The target is an RIIa domain-containing protein from Rhodosorus marinus: MEEASAEEDLISEVEAVLRELTKECLRTQPKDMPGFCRSFLAPGSSGSEPDPVRPGLKQRPDDWLEFSTELEQTLKDLTKACLLEKPRDVRNFCYSYFQRRIGNK

The starting binder is a nanobody, numbered sequentially along its chain: EVQLVESGGGLVQAGGSLRLSCAASGSISRIVFAGWYRQAPGKQRVVVASIFSPSFILYSNSVKGRFTISRDNAKNTVYLQMNSLKPEDTAVYYCWLLLRDGLEYWGQGTQVTVSS

Here is the predicted structure of the unmutated complex.
Amino acid sequence: MEEASAEEDLISEVEAVLRELTKECLRTQPKDMPGFCRSFLAPGSSGSEPDPVRPGLKQRPDDWLEFSTELEQTLKDLTKACLLEKPRDVRNFCYSYFQRRIGNK
Amino acid sequence: EVQLVESGGGLVQAGGSLRLSCAASGSISRIVFAGWYRQAPGKQRVVVASIFSPSFILYSNSVKGRFTISRDNAKNTVYLQMNSLKPEDTAVYYCWLLLRDGLEYWGQGTQVTVSS
């Protein structure tokens, strides 16, 4: 019973983080997606954007395809990690997730 | 300007099925992320299902196996097929769309009532 309730809370928290990350990534279209996601999730951050970039969006198919592919893969990998680890604090876990990935590739 | 039109709600007996639709119209950029949420009386609005792509879909555990979210990019429409409905599924269902321009939109809500 508490296990099923905890799993619903996890999915809701993960979805909320994904929604906010997606919204901000679409608004800013960062070139360094892991770095942007880490900064957005950093403790004490209120979700304010780190850089104002190009708001209105671009029509170049190659740039959009590369961006949207990276965004989707980033969100899928993060989600998988969250569902496997089942952290108590999803936002902090996601922050740590991106810190580790900046150190890799 | 984007306008959302939700449809497909209503009254159904337990065990029945409904299909919700949420169509976006107007000068629209492409849907990037979409979802369905529901709010039962006296409760908070919670996620039911969300879809980034056909290979990236999340379901709440309470609906997994019974509900299917999908989208039709040509029609800018998101669907929720609801099978094996239970009285606990009774709620107002809202669609949510996040478009390529980073703007999000919510539907007005459609009532789903499942009688025992």

The site is largely helical. The nanobody's CDR1 and CDR3 cover target Leu18, Thr22, Leu26 and Trp64, while CDR2 lies against the target helix carrying Leu71, Glu72, Leu75 and Lys76. The framework reaches target Glu8, Glu15 and Arg19. Every structure and outcome here is a computational prediction, and none comes from an assay. Each mutant is compared with the parent sequence, meaning the best design so far.

We begin with F56Q and R100I. In CDR2, Phe56 rests on target Leu75, Lys76 and Thr79, and in CDR3, Arg100 lies against target Trp64. The predicted binding call is a loss. The mutant has no reliable pose, so I can only infer that giving up an aromatic ring, an arginine beside tryptophan, or both is costly.

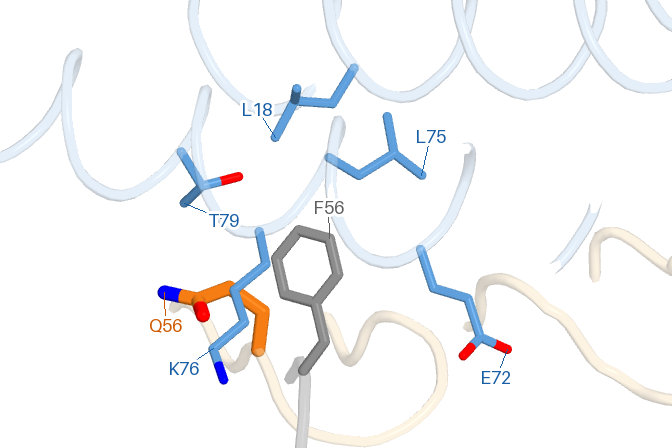
F56Q near target Leu75, Lys76 and Thr79, with the old side chain gray, the new one orange and target residues blue. In every panel, a dashed line is a polar contact in that particular model; only those that persist from model to model count as bonds in the text.

Next come F33Q and F52I. Phe33 in CDR1 covers target Leu18, Arg19 and Thr22, and Phe52 in CDR2 meets target Leu71, Glu72 and Leu75. In a word, the prediction is neutral. Gln33 hydrogen-bonds to Thr22 and Ile52 keeps only Glu72, so the new bond may offset the lost packing.

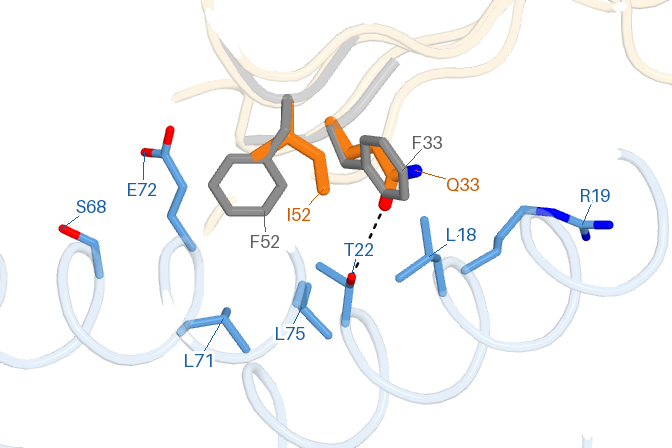
F52I and F33Q with target Leu18, Thr22, Glu72 and Leu75.

R100F and G102D both alter CDR3, where Arg100 contacts target Trp64 and Gly102 grazes target Lys23, Leu26 and Arg27. Judged against the parent, the modelled hold is looser. No dependable pose emerges, although aspartate might seem suited to those basic neighbours.

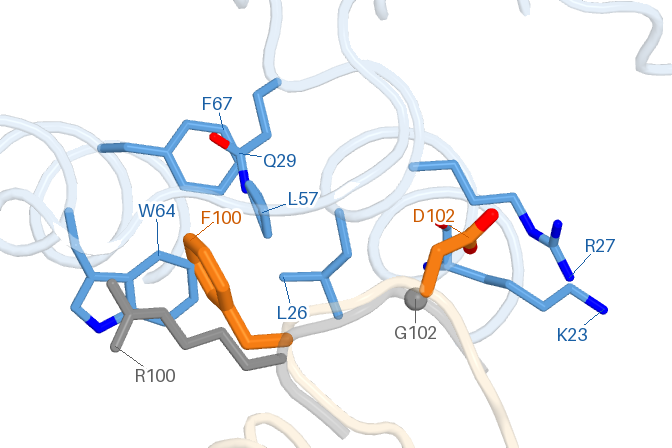
R100F and G102D laid onto the parent's pose, near target Lys23, Arg27 and Trp64.

F33Y and F52M revisit the rings over target Leu18, Arg19 and Thr22 and over target Leu71, Glu72 and Leu75. With these in place, the binder is predicted to match the parent. Tyr33 keeps the phenylalanine's contacts, and flexible Met52 reaches Thr22 and Glu72. Both positions appear to have some latitude.

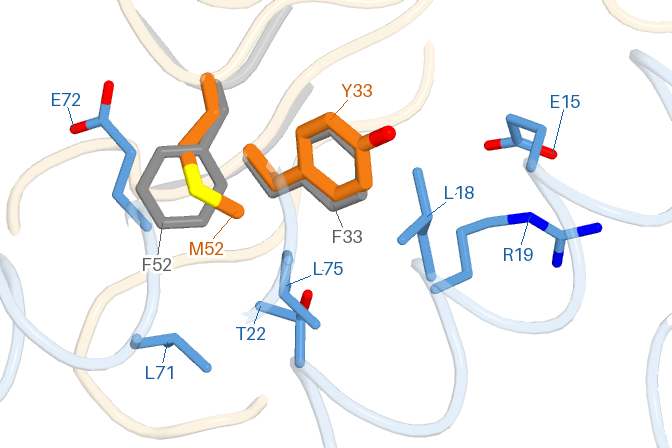
F33Y and F52M with target Leu18, Arg19, Thr22 and Glu72.

F33E puts an acid where the ring meets target Leu18, Arg19 and Thr22, and R100Y replaces the arginine on target Trp64. Once they are introduced, the nanobody is expected to bind more weakly. Its placement is uncertain. A charge beside Leu18 could be unfavorable, as could losing the arginine.

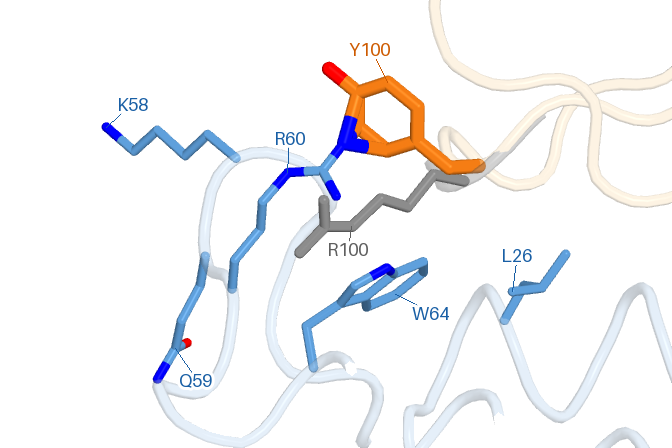
R100Y near target Lys58, Arg60 and Trp64.

S50D and S55G change two CDR2 serines. Ser50 brushes target Glu15, and Ser55 hydrogen-bonds to target Lys76. The pair probably impairs binding, by this prediction. There is no trustworthy pose, but Asp50 could repel Glu15, and glycine has no hydroxyl to offer Lys76.

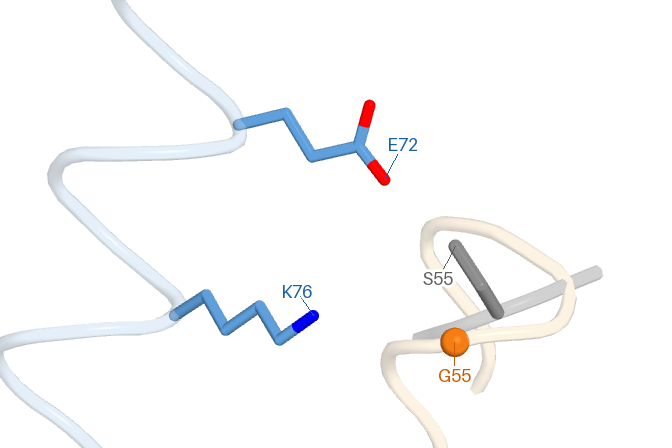
S55G beside target Glu72 and Lys76.

L99T and R100A shorten adjacent CDR3 residues, Leu99 at the edge of target Leu26 and Arg100 on target Trp64. The computed call is a loss, without a settled pose. Leu99 has little contact to lose, so I suspect the arginine, though the two effects cannot be separated.

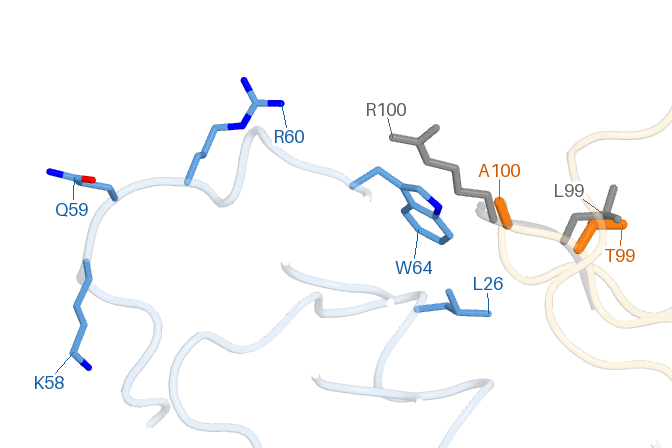
R100A and L99T near target Leu26 and Trp64.

F52L and F56Y make conservative changes to the CDR2 rings that together span target Leu71, Glu72, Leu75, Lys76 and Thr79. My one-word summary of the prediction is worse. The mutant cannot be placed with confidence. Isoleucine and methionine were tolerated at 52, which casts some suspicion on the added hydroxyl at 56.

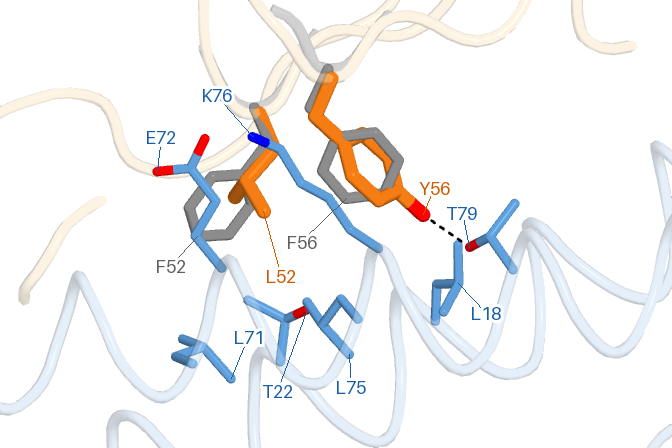
F56Y and F52L with target Leu71, Leu75, Lys76 and Thr79.

S55A removes the hydroxyl facing target Lys76, and L99I reshapes a side chain that just reaches target Leu26. Against the parent, the predicted grip is looser, and the pose is unresolved. As with glycine at 55, a missing hydrogen bond is a plausible cause.

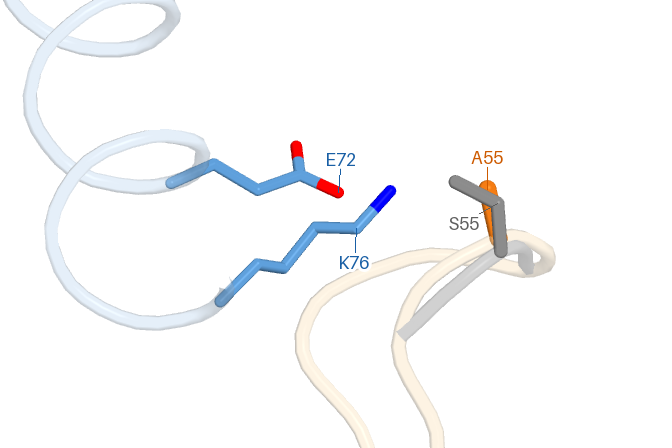
S55A next to target Glu72 and Lys76.

F33Y returns with R100L, changing the residues on target Leu18, Arg19 and Thr22 and on target Trp64. This mutant is computed to underperform the parent and finds no convincing pose. Since Tyr33 was tolerated earlier, Leu100 is the likelier liability.

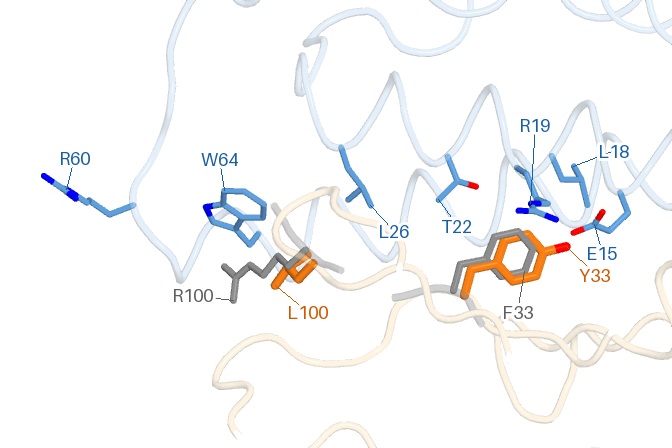
F33Y and R100L with target Leu18, Arg19, Thr22 and Trp64.

Now F33Y, over that same patch, joins L98Y in CDR3, where Leu98 sits on target Thr22, Lys23 and Leu26. The modelled binder becomes neither tighter nor weaker. Both tyrosines keep their predecessors' partners. Binder Ser55 adds a backbone hydrogen bond to Lys76, while Phe52 leaves Leu71 and Glu104 loses its salt bridge to Lys23, so gains and losses may cancel.

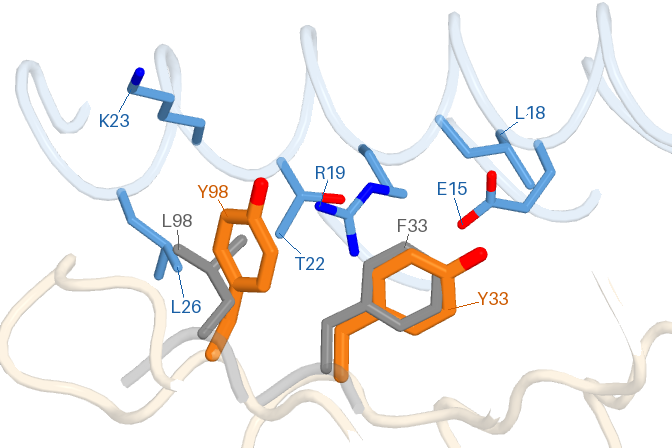
L98Y and F33Y with target Arg19, Thr22, Lys23 and Leu26.

F33W enlarges the ring on target Leu18, Arg19 and Thr22, and R100A trims the side chain on target Trp64. The prediction is that they probably impair binding. No credible pose results. Crowding at 33 is possible, but losing Arg100 is the recurring theme.

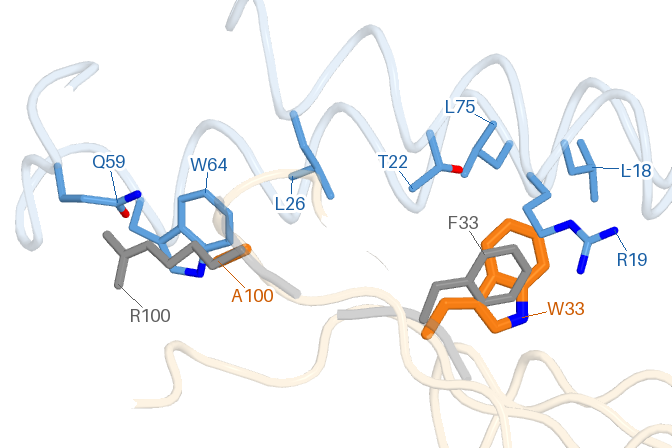
F33W and R100A with target Leu18, Arg19, Thr22 and Trp64.

V32Y and F33Q change neighbours in CDR1. Val32 touches target Leu26 and Trp64, and Phe33 covers target Leu18, Arg19 and Thr22. The predicted call is a gain, and this becomes the parent sequence. Tyr32 keeps the valine's partners and adds Thr22 and Leu71, while Gln33 only skims Thr22. Binder Phe52 leaves Leu71 and Glu72, and Asn61 picks up target Ile11. The tyrosine seems to fill a hydrophobic space between the helices, though Gln33 may help make room.

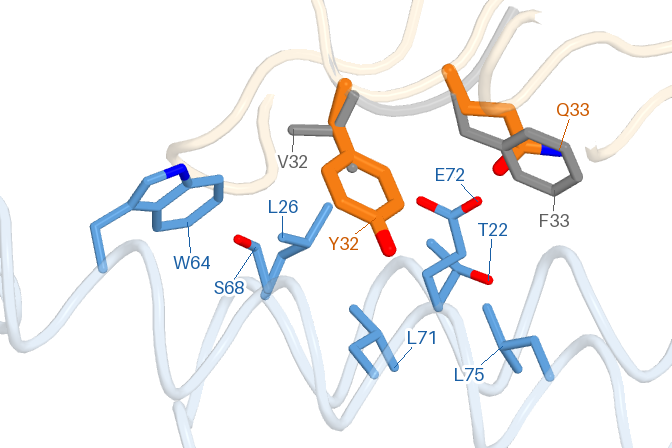
V32Y and F33Q with target Thr22, Leu26, Trp64 and Leu71.

Y32V and R100F replace the tyrosine spanning target Thr22, Leu26, Trp64 and Leu71 and the arginine on Trp64. Summed up, the prediction is much worse. No firm pose survives, perhaps because both of the side chains flanking Trp64 change at once.

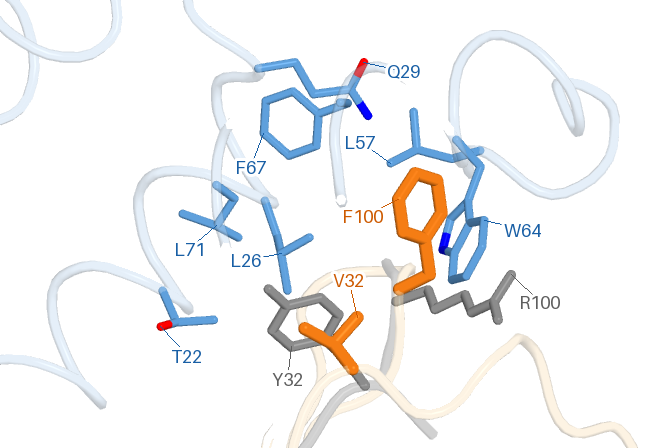
Y32V and R100F with target Leu26, Trp64 and Leu71.

R30Y and L99D act at the margins. Arg30 in CDR1 has no lasting target contact, and Leu99 grazes target Leu26. The modelled hold is firmer than the parent's, so both are carried forward. Tyr30 meets target Trp64, and Asp99 remains peripheral. Binder Asp101 gains a salt bridge to target Lys58, while Asn61 lets go of Ile11. Added aromatic contact could help, as could a more acidic loop near basic target residues.

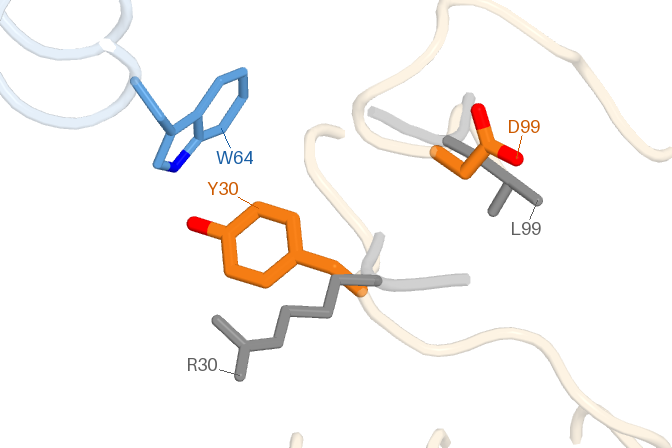
L99D and R30Y with target Trp64.

Y30I replaces that ring on target Trp64, and W96E replaces the CDR3 tryptophan lying on target Arg19. With both in place, the binder is predicted to outperform the parent, and it takes over that role. Ile30 makes no steady contact, so the ring at 30 appears dispensable. Glu96 still lies against Arg19, where opposite charge should suit it, although no salt bridge is seen. In the framework, Tyr37 now packs against Arg19 and Val47 against target Ile11 and Ser12, while Asn61 loses packing with target Glu7. Removing the bulky indole may let this face settle closer.

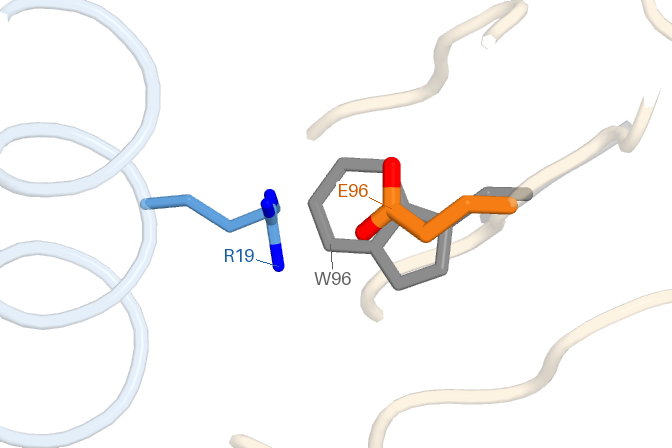
W96E beside target Arg19.

R100M and G102A alter the arginine on target Trp64 and the glycine skirting target Lys23, Leu26 and Arg27. Once they are introduced, predicted binding is far weaker. Met100 retains Trp64, Ala102 packs against the glycine's neighbours, and binder Ser50 hydrogen-bonds to target Glu15. However, binder Tyr32 loses Trp64, Phe52 loses Thr22 and Asn61 loses Ile11. The contacts hardly explain so large a drop, but lost charge or a displaced loop might.

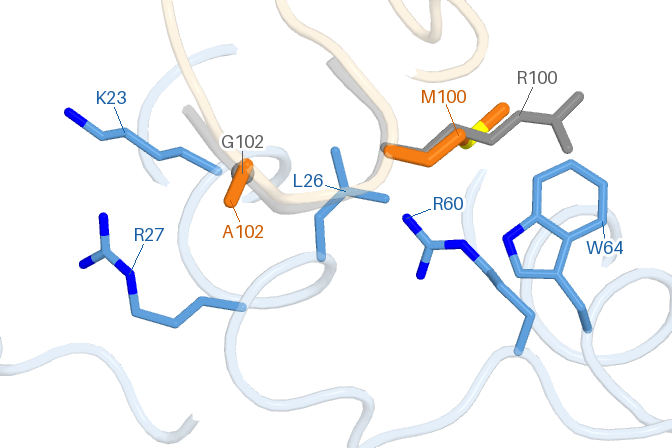
R100M and G102A with target Lys23, Leu26, Arg27 and Trp64.

S55W and G102W put tryptophans in place of the serine bonded to target Lys76 and the glycine near target Lys23, Leu26 and Arg27. By the prediction, they probably impair binding severely. Trp55 makes only glancing contact with Lys76, while Trp102 rests on Leu26 and Arg27. The binder's Asp101 salt bridge to Lys58 disappears, along with Tyr37 packing on Arg19 and Asn61 on Ile11. The extra bulk may shift the whole nanobody.

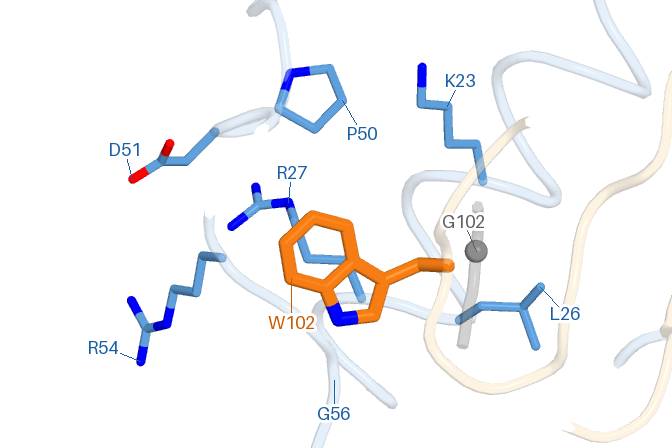
G102W near target Lys23, Leu26 and Arg27.

The best design carries R30I, V32Y, F33Q, W96E and L99D: EVQLVESGGGLVQAGGSLRLSCAASGSISIIYQAGWYRQAPGKQRVVVASIFSPSFILYSNSVKGRFTISRDNAKNTVYLQMNSLKPEDTAVYYCELLDRDGLEYWGQGTQVTVSS

Its predicted binding is far better than that of the start, and the modelled interface is moderately confident.

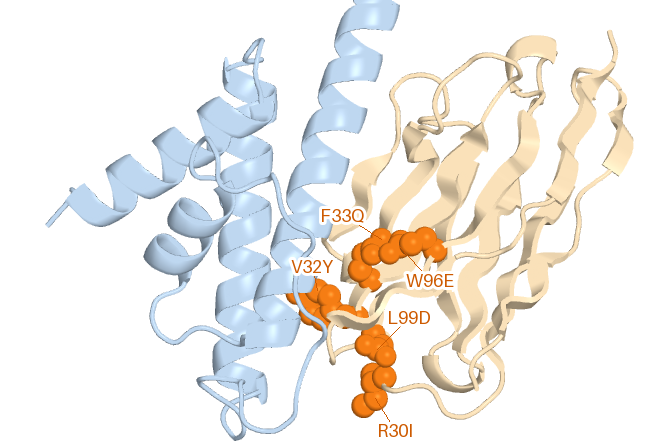
The final complex, with the target pale blue, the binder pale orange and side chains that differ from the start as orange spheres.

For this target, the predictions favor a hydrophobic centre with a polar rim, though paired substitutions leave individual credit uncertain. The centre suits a large aromatic at binder position 32, reaching target Thr22, Leu26, Trp64 and Leu71, supported by nonpolar side chains at 52 and 98 and by Phe56 over target Leu75. Positions 30 and 33 need not be aromatic.

Around the rim, the models favor binder acids facing the target's basic residues: Glu96 beside Arg19, Asp101 paired with Lys58, and Glu104 with Arg19 and Lys23. Binder Ser53 and Ser55 supply small hydrogen-bonding groups for target Glu72 and Lys76, while framework Tyr37, Val47, Asn61 and Ser62 hold the target helix from Glu7 to Arg19. I would avoid replacing binder Arg100, Ser55 or Phe56, or adding a side chain at Gly102, since every mutant that does so is predicted to bind less well than its parent.